# Fitting a nanobody to the helices of ribonuclease P protein

A helical protein surface that mixes acidic, basic and nonpolar side chains poses a chemical problem: a binder has to displace water from it without leaving buried polar groups unpartnered. Here that surface belongs to the ribonuclease P protein component from Actinomycetota, and the binder is a nanobody. All structures and binding effects below are computed, and none has been measured.

Target sequence: MLARENRLRTAEDFRSTMKHGRKATNQHLVIYLNRVDSPHPPRFGFVVAKTVGSAVQRNLVKRRSRAAIRERLSSFQTGDSLVLRALPGLPGLSWNEFLEELDQSLAKLAVSEIR

Starting nanobody: QGQLVESGGGLVQPGGSLRLSCADAGDFLSWYQYAWYRQAPGKERELVARIISGSYTDYADFVKGRFTISRDNAKSTLYLQMNSLKPEDTAMYYCARGRILGRTPDYWGQGTRVTVSA

Modelled complex:
């Protein structure tokens, strides 16, 4: 699935990413991306609170999020930290609807990285 | 994979219009960003327009509303509608593909020539 080296590990890593990262909000998810000059591999964390759904639904969201990020891993670089925070309604989306919201959110962040 | 083939270039008078097309014979995935670049003789290649997803687009300042980038995922085709063309738009135009958060394109087309002359 998603390798251990690509996982955010500590509560402080989550908080720092969400405090300092750029934010893109969609209807059923929020992503935060913090890009710094650091040698660590890109790291990802997922926040899926109990308000998002049942345990089964929350596990579905986590599996989908990890799979989608894994496919897009080459789009990230060393020093990237990303948090995906699920919002209510996310478990109800189809796989394609989930990917569309994720990709739209990533596109918002990519536009702010204009070269 | 990812063969990018441009078409639609040609000779046009100042003030005229052209529509460039780029077919991606490989995977035309929703998380790829596509762009048009141009290179005039003796100059550095420069970004013209970029489309990351649906309505998320970015244009170079020199475009000034004259060009519109779009993509048709069903046809695996990227477009550049060029209006109000000027002699300084004369260049080789390249289609390029990159990953959604990539800083540089991964793949380039061969280019199509646009000539704007009186």
């Amino acid at each position: 699935m998603l390798a251990r080296e690509n996982r955010l590990r500590t509560a402080e890593d989550f908080r720092s990413t969400m405090k300092h990262g750029r934010k893109a909000t969609n209807q059923h998810l929020v992503i935060y991306l913090n890009r710094v000059d650091s040698p660590h591999p890109p790291r990802f964390g997922f926040v899926v609170a109990k308000t998002v759904g049942s345990a089964v639904q929350r596990n579905l969201v986590k599996r989908r999020s990890r799979a989608a990020i894994r496919e897009r891993l080459s789009s990230f670089q060393t020093g990237d930290s990303l948090v995906l925070r699920a919002l209510p309604g996310l478990p109800g989306l189809s796989w394609n609807e989930f990917l569309e919201e994720l990709d739209q959110s990533l596109a918002k962040l990519a536009v702010s990285e204009i070269r | 994979q990812g063969q990018l083939v441009e078409s639609g270039g040609g000779l046009v008078q100042p003030g005229g219009s052209l529509r460039l097309s780029c077919a991606d014979a490989g995977d035309f995935l929703s998380w790829y960003q596509y762009a048009w670049y141009r290179q005039a003789p003796g100059k550095e290649r420069e970004l013209v327009a970029r489309i990351i997803s649906g309505s998320y687009t970015d244009y170079a300042d020199f475009v000034k509303g004259r060009f519109t980038i779009s993509r048709d995922n069903a046809k695996s085709t990227l477009y550049l509608q060029m209006n109000s063309l000027k002699p300084e738009d004369t260049a080789m135009y390249y289609c390029a593909r990159g990953r959604i958060l990539g800083r540089t394109p991964d793949y380039w087309g061969q280019g199509t020539r646009v000539t704007v002359s009186a």

Numbering runs sequentially along each chain, without an antibody scheme. Each candidate is compared with the template, meaning the best design up to that point.

## CDR3 and the neighbouring loops

The first candidate puts tyrosine in place of both Ile52 in CDR2 and Leu101 in CDR3. The starting nanobody has no reliable pose on the target, so neither original residue has assignable contacts. The candidate ranks lower. It cannot be placed reliably either, which leaves the drop unexplained.

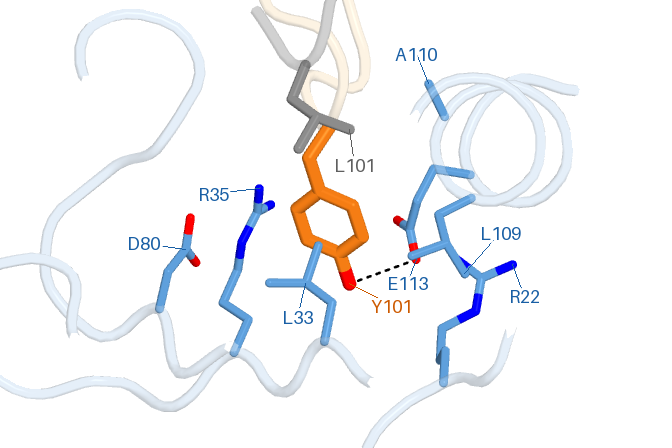
Tyrosine in place of Leu101 near target Leu33, Arg35 and Leu109, with the old side chain gray, the new one orange and target residues blue. Each close-up shows one of several predicted models, with close polar atoms joined by dashes; some don't hold up in repeat predictions, and the text doesn't count them.

Next comes glutamine in place of both Leu101 and Arg103 in CDR3, again with no known contacts to start from. Predicted binding is reduced. The pose remains uncertain, and the effects of the two mutations cannot be separated.

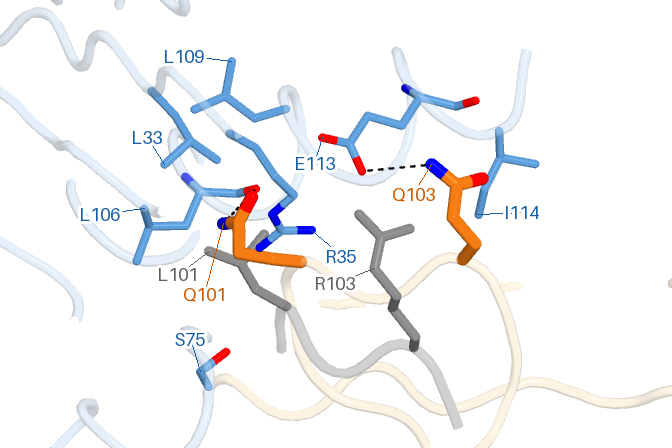
Glutamine in place of Leu101 and Arg103, with target Leu33, Arg35, Leu109 and Glu113.

Arginine in place of Gly102 adds a long side chain to the same unplaced loop. This candidate ranks higher and becomes the template. A defined pose emerges, with Arg102 hydrogen bonding to the backbone of target Ser74 and Phe76. Backbone carbonyls near the end of a helix often have room for a donor, so arginine may supply an anchor that glycine cannot.

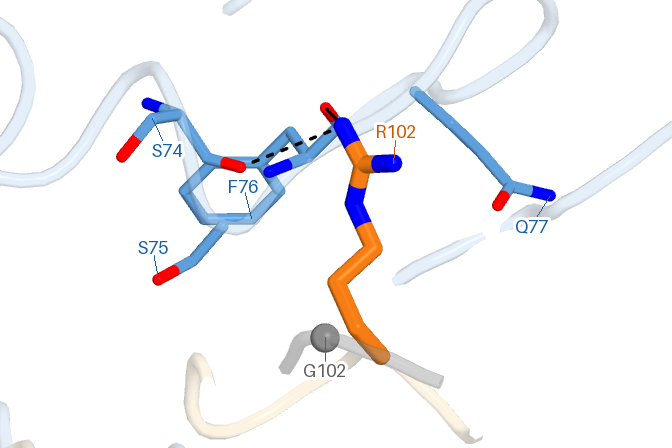
Arginine in place of Gly102, beside target Ser74, Ser75 and Phe76.

In CDR1, methionine goes in place of Gln33, which has no consistent contact with the target. Predicted binding is essentially unchanged, and glutamine stays. Methionine finds no steady partner either, probably explaining the tie, although the backbone of binder Ile100 gains a hydrogen bond to target Ser75.

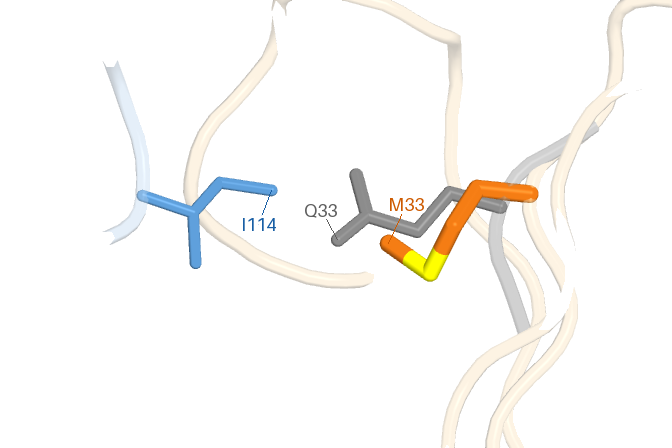
Methionine in place of Gln33, with target Ile114.

Isoleucine in place of Arg102 exchanges the side chain that bonds to the backbone of target Ser74 and Phe76. The candidate ranks about level, so the template keeps arginine. Ile102 rests against target Ser75, and the binder's Ile100 backbone gains a hydrogen bond to that serine. These contacts may offset the lost bonds.

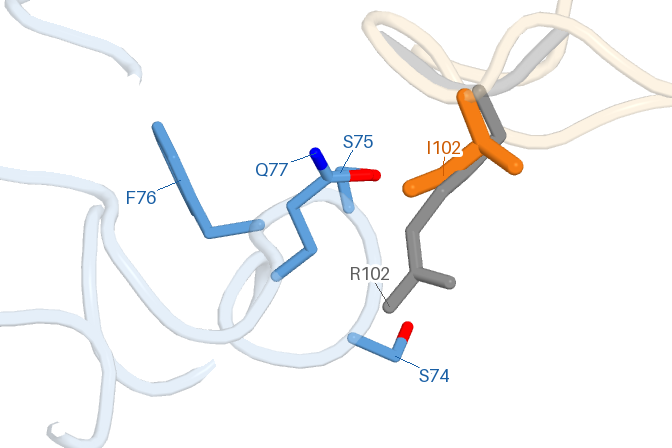
Isoleucine in place of Arg102, alongside target Ser74, Ser75 and Phe76.

Another candidate combines threonine in place of Ser55, a CDR2 residue with no lasting contact, and methionine in place of Ile100, which lies against target Leu106 and Ala107. It is a comparable predicted binder, and neither mutation is kept. Thr55 stays unengaged, while Met100 covers the same residues and bonds through its backbone to target Ser75. The patch seems to accept either hydrophobic shape.

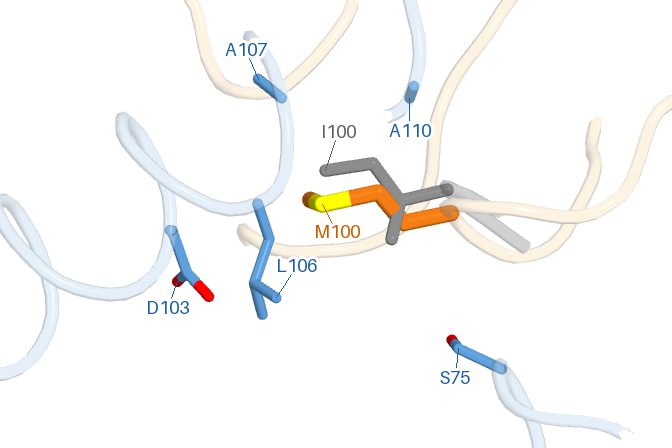
Methionine in place of Ile100, with target Ser75, Leu106 and Ala107.

## Along the target's C-terminal helix

Arginine in place of Trp31 in CDR1 arrives with leucine in place of Ile52 in CDR2. The tryptophan leans on target Arg72, and the isoleucine on target Ala107. Predicted binding is improved, and both mutations enter the template.

Leu52 keeps the alanine contact. Arg31 forms a salt bridge with target Glu71 and a backbone hydrogen bond to target Asp103, while lying against target Arg72 despite their like charges. Binder Ser30 and Ser53 settle onto target Asp103 and Gln104 respectively, and binder Leu101 loses contact with target Arg35 and Leu109. The new polar contacts plausibly outweigh the repulsion, but this pair alone cannot assign credit.

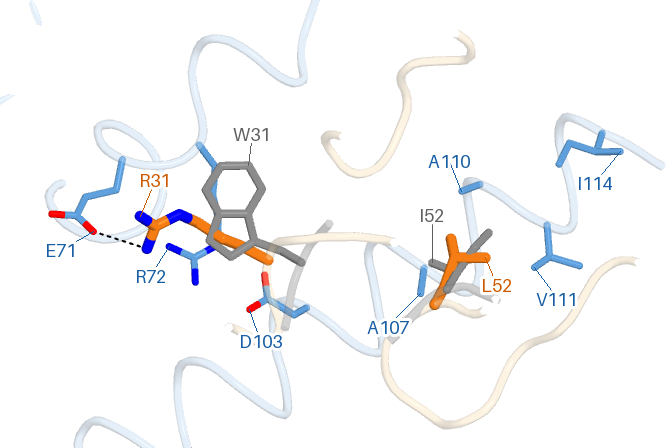
Arginine in place of Trp31 and leucine in place of Ile52, with target Glu71, Arg72, Asp103 and Ala107.

Phenylalanine in place of Tyr56 is paired with proline in place of Ile100. The CDR2 tyrosine covers target Ala107, Lys108 and Val111. The isoleucine touches target Asp103, Leu106 and Ala107 and bonds through its backbone to Ser75. This candidate ranks far lower.

Phe56 retains only target Lys108, and Pro100 merely grazes target Ser75 and Ala110. CDR1 loses contacts with target Asp103, although binder Arg50 and Leu101 gain some elsewhere. Proline lacks an amide hydrogen and restricts the backbone, so it may distort CDR3, but the missing tyrosine hydroxyl could also matter.

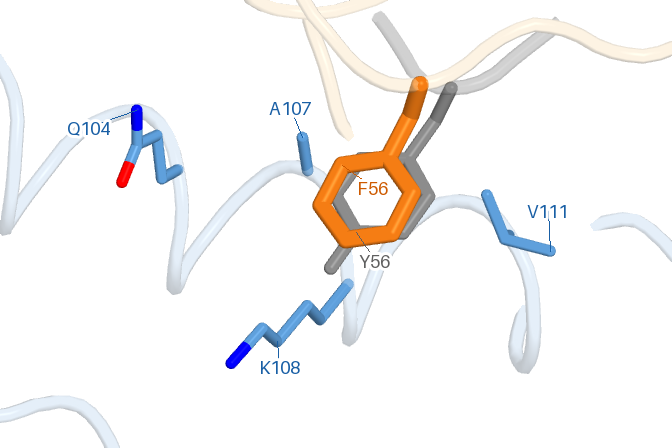
Phenylalanine in place of Tyr56, beside target Ala107, Lys108 and Val111.

The next pair is threonine in place of Ser53, which meets target Asp103 and Gln104, and isoleucine in place of Arg99, which lies along target Ser74 and Ser75 and bonds to the Ser74 backbone. The result is a much poorer predicted binder with no dependable pose. Both new side chains branch near the backbone and might fit awkwardly, but there are no contacts to confirm this.

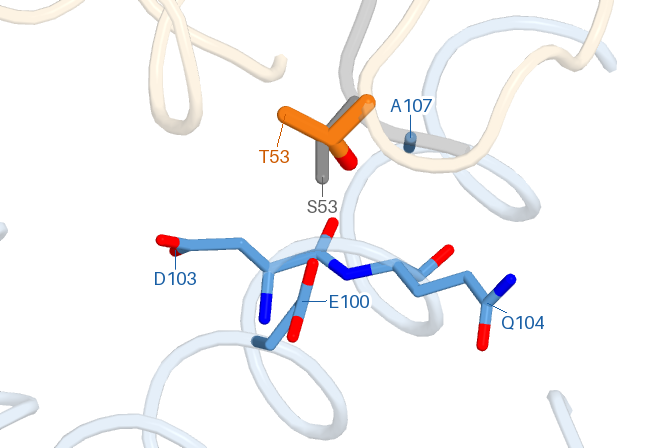
Threonine in place of Ser53, near target Asp103 and Gln104.

Glycine in place of Ser30 comes with asparagine in place of Asp58. The serine touches and hydrogen bonds to target Asp103, while the aspartate just brushes target Ile114. Predicted binding is about the same, and the template stands. Gly30 hardly reaches Asp103, and Asn58 contacts target Val111. Either the serine's bond is dispensable or the new contact compensates.

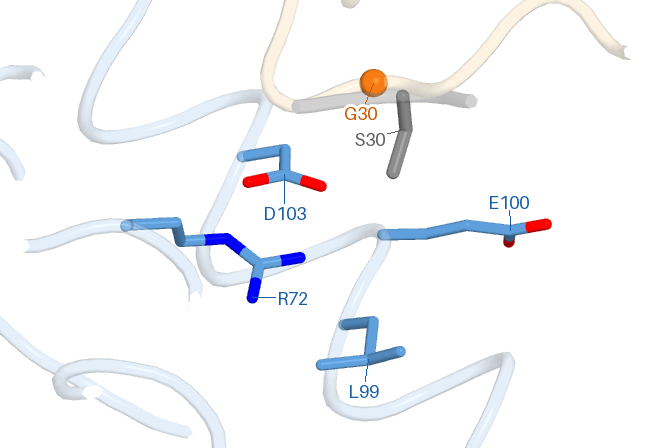
Glycine in place of Ser30, with target Arg72 and Asp103.

## The CDR3 contact patch

Aspartate goes in place of Leu101, which nestles among target Leu33, Phe76 and Ala110. Predicted binding is sharply reduced. No reliable pose remains, probably because a carboxylate would have to shed water in a nonpolar recess that offers little in return. The earlier tyrosine and glutamine candidates also fit a preference for leucine, though each carries a second mutation.

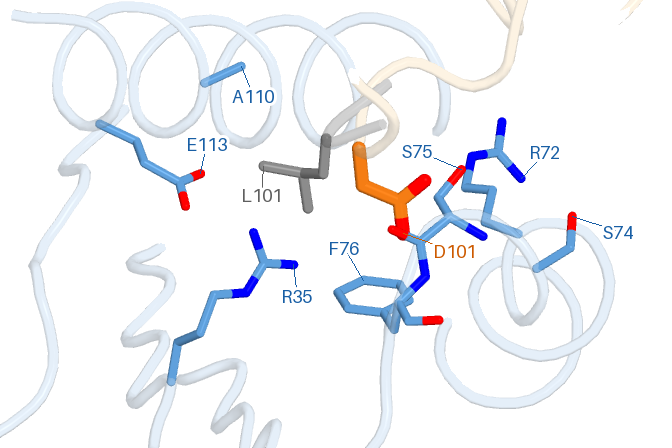
Aspartate in place of Leu101, laid onto the template's pose near target Arg35, Phe76 and Ala110.

Lysine in place of Arg99 and leucine in place of Ile100 change adjacent residues. The arginine engages target Ser74 and Ser75, and the isoleucine target Ser75, Asp103, Leu106 and Ala107. The candidate ranks about the same and is not carried forward.

Lys99 still lies on the serines and Leu100 on target Asp103 and Ala107, but both positions lose their hydrogen bonds. Binder Arg50 and Leu52 pick up target Ile114 and Val111, while binder Ser53 leaves target Gln104. Retained and added packing apparently balances the losses.

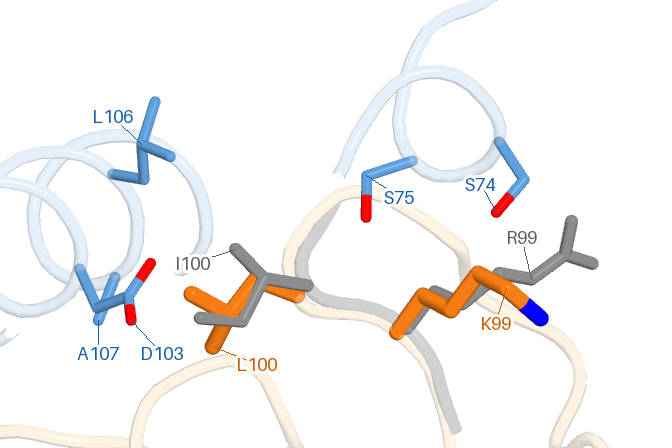
Lysine in place of Arg99 and leucine in place of Ile100, with target Ser74, Ser75, Asp103 and Ala107.

Threonine in place of Arg102 alters the residue that sits on target Ser75 and bonds to the backbone on either side. It ranks lower. Thr102 only skims target Ser74 and Ser75. Since isoleucine is tolerated and glycine is poorer than arginine, the position likely needs enough bulk to reach the surface more than it needs a charge.

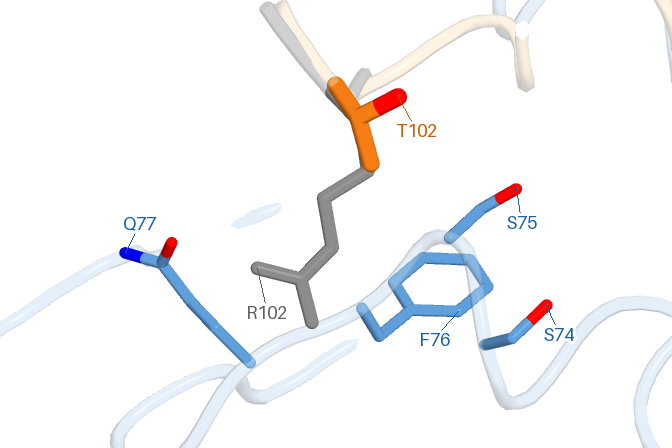
Threonine in place of Arg102, next to target Ser74, Ser75 and Phe76.

Serine goes in place of Ile100, whose side chain meets target Asp103, Leu106 and Ala107 and whose backbone bonds to Ser75. This is a far poorer predicted binder, and its placement becomes uncertain. With methionine and leucine both tolerated, the likely requirement is a sizeable nonpolar side chain against the helix.

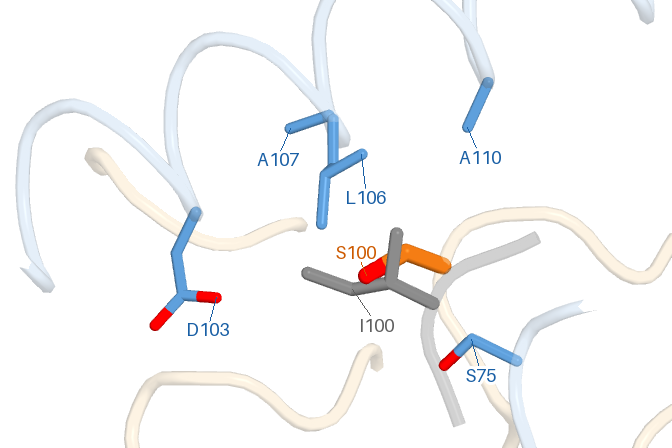
Serine in place of Ile100, with target Asp103, Leu106 and Ala107.

## Around target Glu71, Arg72 and Gln104

One candidate has tryptophan in place of Arg31 and glycine in place of Ser53. The arginine contacts target Glu71, Arg72 and Asp103, and the serine target Asp103 and Gln104. Predicted binding is reduced.

Trp31 rests on target Arg72 and Asp103 without the salt bridge or backbone hydrogen bond, and Gly53 makes only glancing contact. Binder Ser30 loses its packing on Asp103, while binder Leu101 regains target Arg35 and Leu109. Either mutation could be responsible.

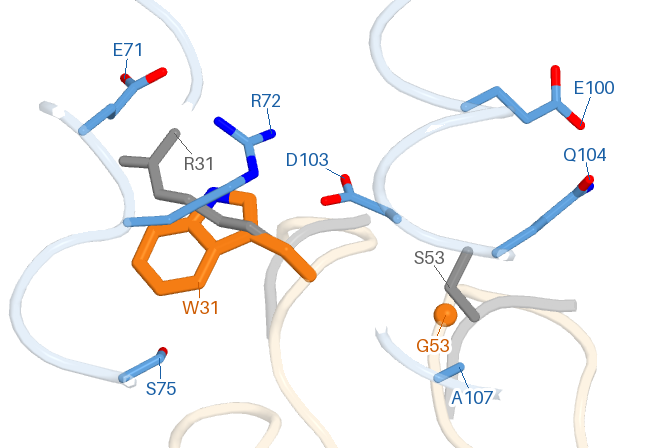
Tryptophan in place of Arg31 and glycine in place of Ser53, with target Glu71, Arg72, Asp103 and Gln104.

Tryptophan in place of Arg31 then appears alone, at the same contact with target Glu71, Arg72 and Asp103. It also ranks lower. Trp31 touches only target Arg72, and binder Ser30 and Ser53 lose packing on target Asp103 and Gln104, despite gains at binder Arg50 and Leu101. This isolates a preference for arginine over tryptophan, probably because it complements the nearby acidic residues and helps seat the serines.

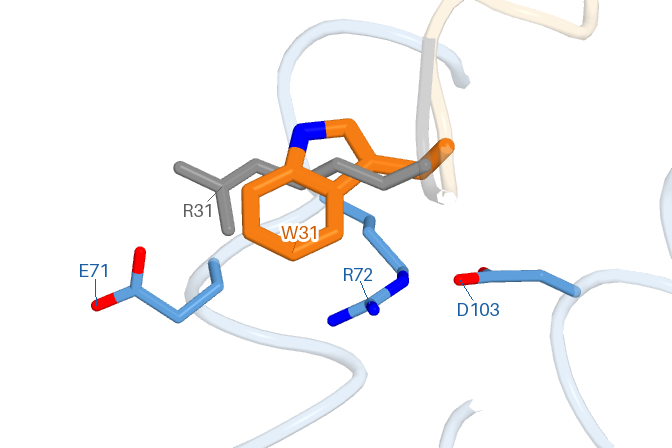
Tryptophan in place of Arg31, beside target Glu71, Arg72 and Asp103.

Tryptophan in place of Arg99 is combined with methionine in place of Ile100. The arginine lies on target Ser74 and Ser75 and bonds to the Ser74 backbone, while the isoleucine spans target Ser75, Asp103, Leu106 and Ala107. The candidate is a better predicted binder and becomes the template.

Trp99 gives up the hydrogen bond but spreads across target Glu71, Arg72, Ser74 and Ser75. Met100 keeps the backbone bond to target Ser75 and the packing on Leu106 and Ala107. Binder Arg50 and Leu101 add contacts with target Ile114 and Leu109. Broader coverage by the indole ring is a plausible reason, given the earlier tie involving Met100, but neither mutation is tested alone.

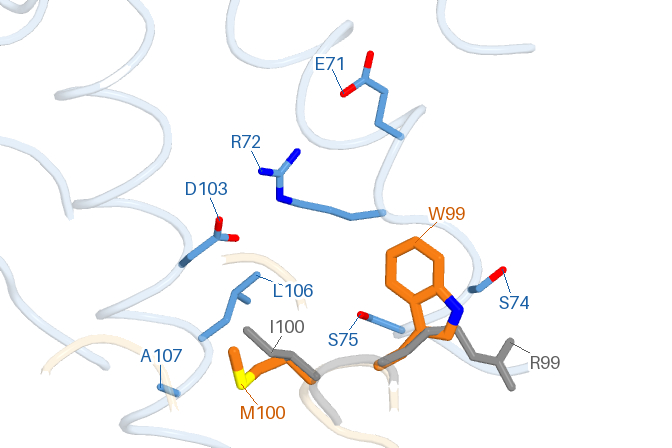
Tryptophan in place of Arg99 and methionine in place of Ile100, with target Glu71, Arg72, Ser75 and Leu106.

In CDR2, serine goes in place of Gly54, which lightly touches target Gln104. The candidate ranks lower. Ser54 finds no stable partner, and neighbouring Ser53 loses target Asp103 and Gln104, although binder Leu52 gains target Ala110. Glycine may permit a turn that holds Ser53 against the helix.

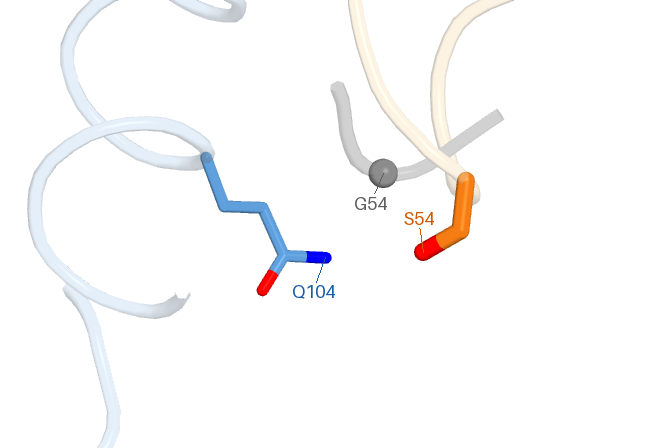
Serine in place of Gly54, near target Gln104.

## The interface as a whole

The best design carries Arg31, Leu52, Trp99, Met100 and Arg102. It ranks far higher than the starting nanobody and has a confidently predicted interface.

Final nanobody: QGQLVESGGGLVQPGGSLRLSCADAGDFLSRYQYAWYRQAPGKERELVARILSGSYTDYADFVKGRFTISRDNAKSTLYLQMNSLKPEDTAMYYCARGWMLRRTPDYWGQGTRVTVSA

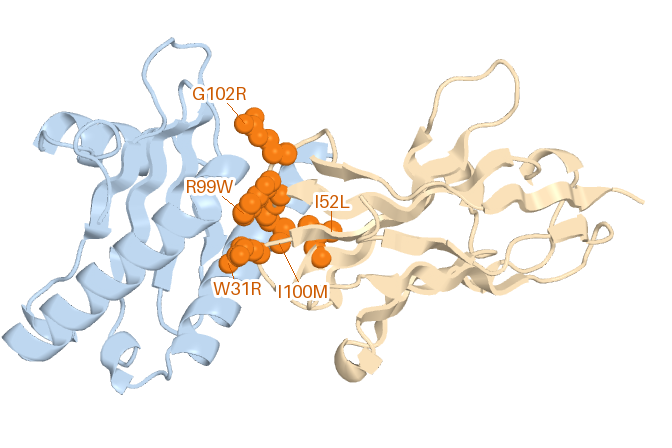
The final complex, with the target pale blue, the binder pale orange and side chains that differ from the start as orange spheres.

The predictions favor a CDR3 built around close packing. Binder position 99 does best with tryptophan over target Glu71 to Ser75, at least alongside Met100. Position 100 needs a sizeable hydrophobic side chain near target Leu106 and Ala107, and position 101 suits leucine against target Phe76, Leu109 and Ala110. Position 102 needs the reach to meet target Ser75, which arginine and isoleucine both provide.

In CDR1, the models prefer Arg31 to tryptophan. Its backbone bond to target Asp103 persists in the final complex, although the Glu71 salt bridge does not. Binder Ser30, Arg50, Leu52, Ser53 and Tyr56 line the target's C-terminal helix, and Gly54 is best left as glycine.

The predictions argue against aspartate at binder position 101 and small polar residues at 100 or 102. They also disfavor Pro100 with Phe56, and Ile99 with Thr53, though those warnings apply only to the pairs.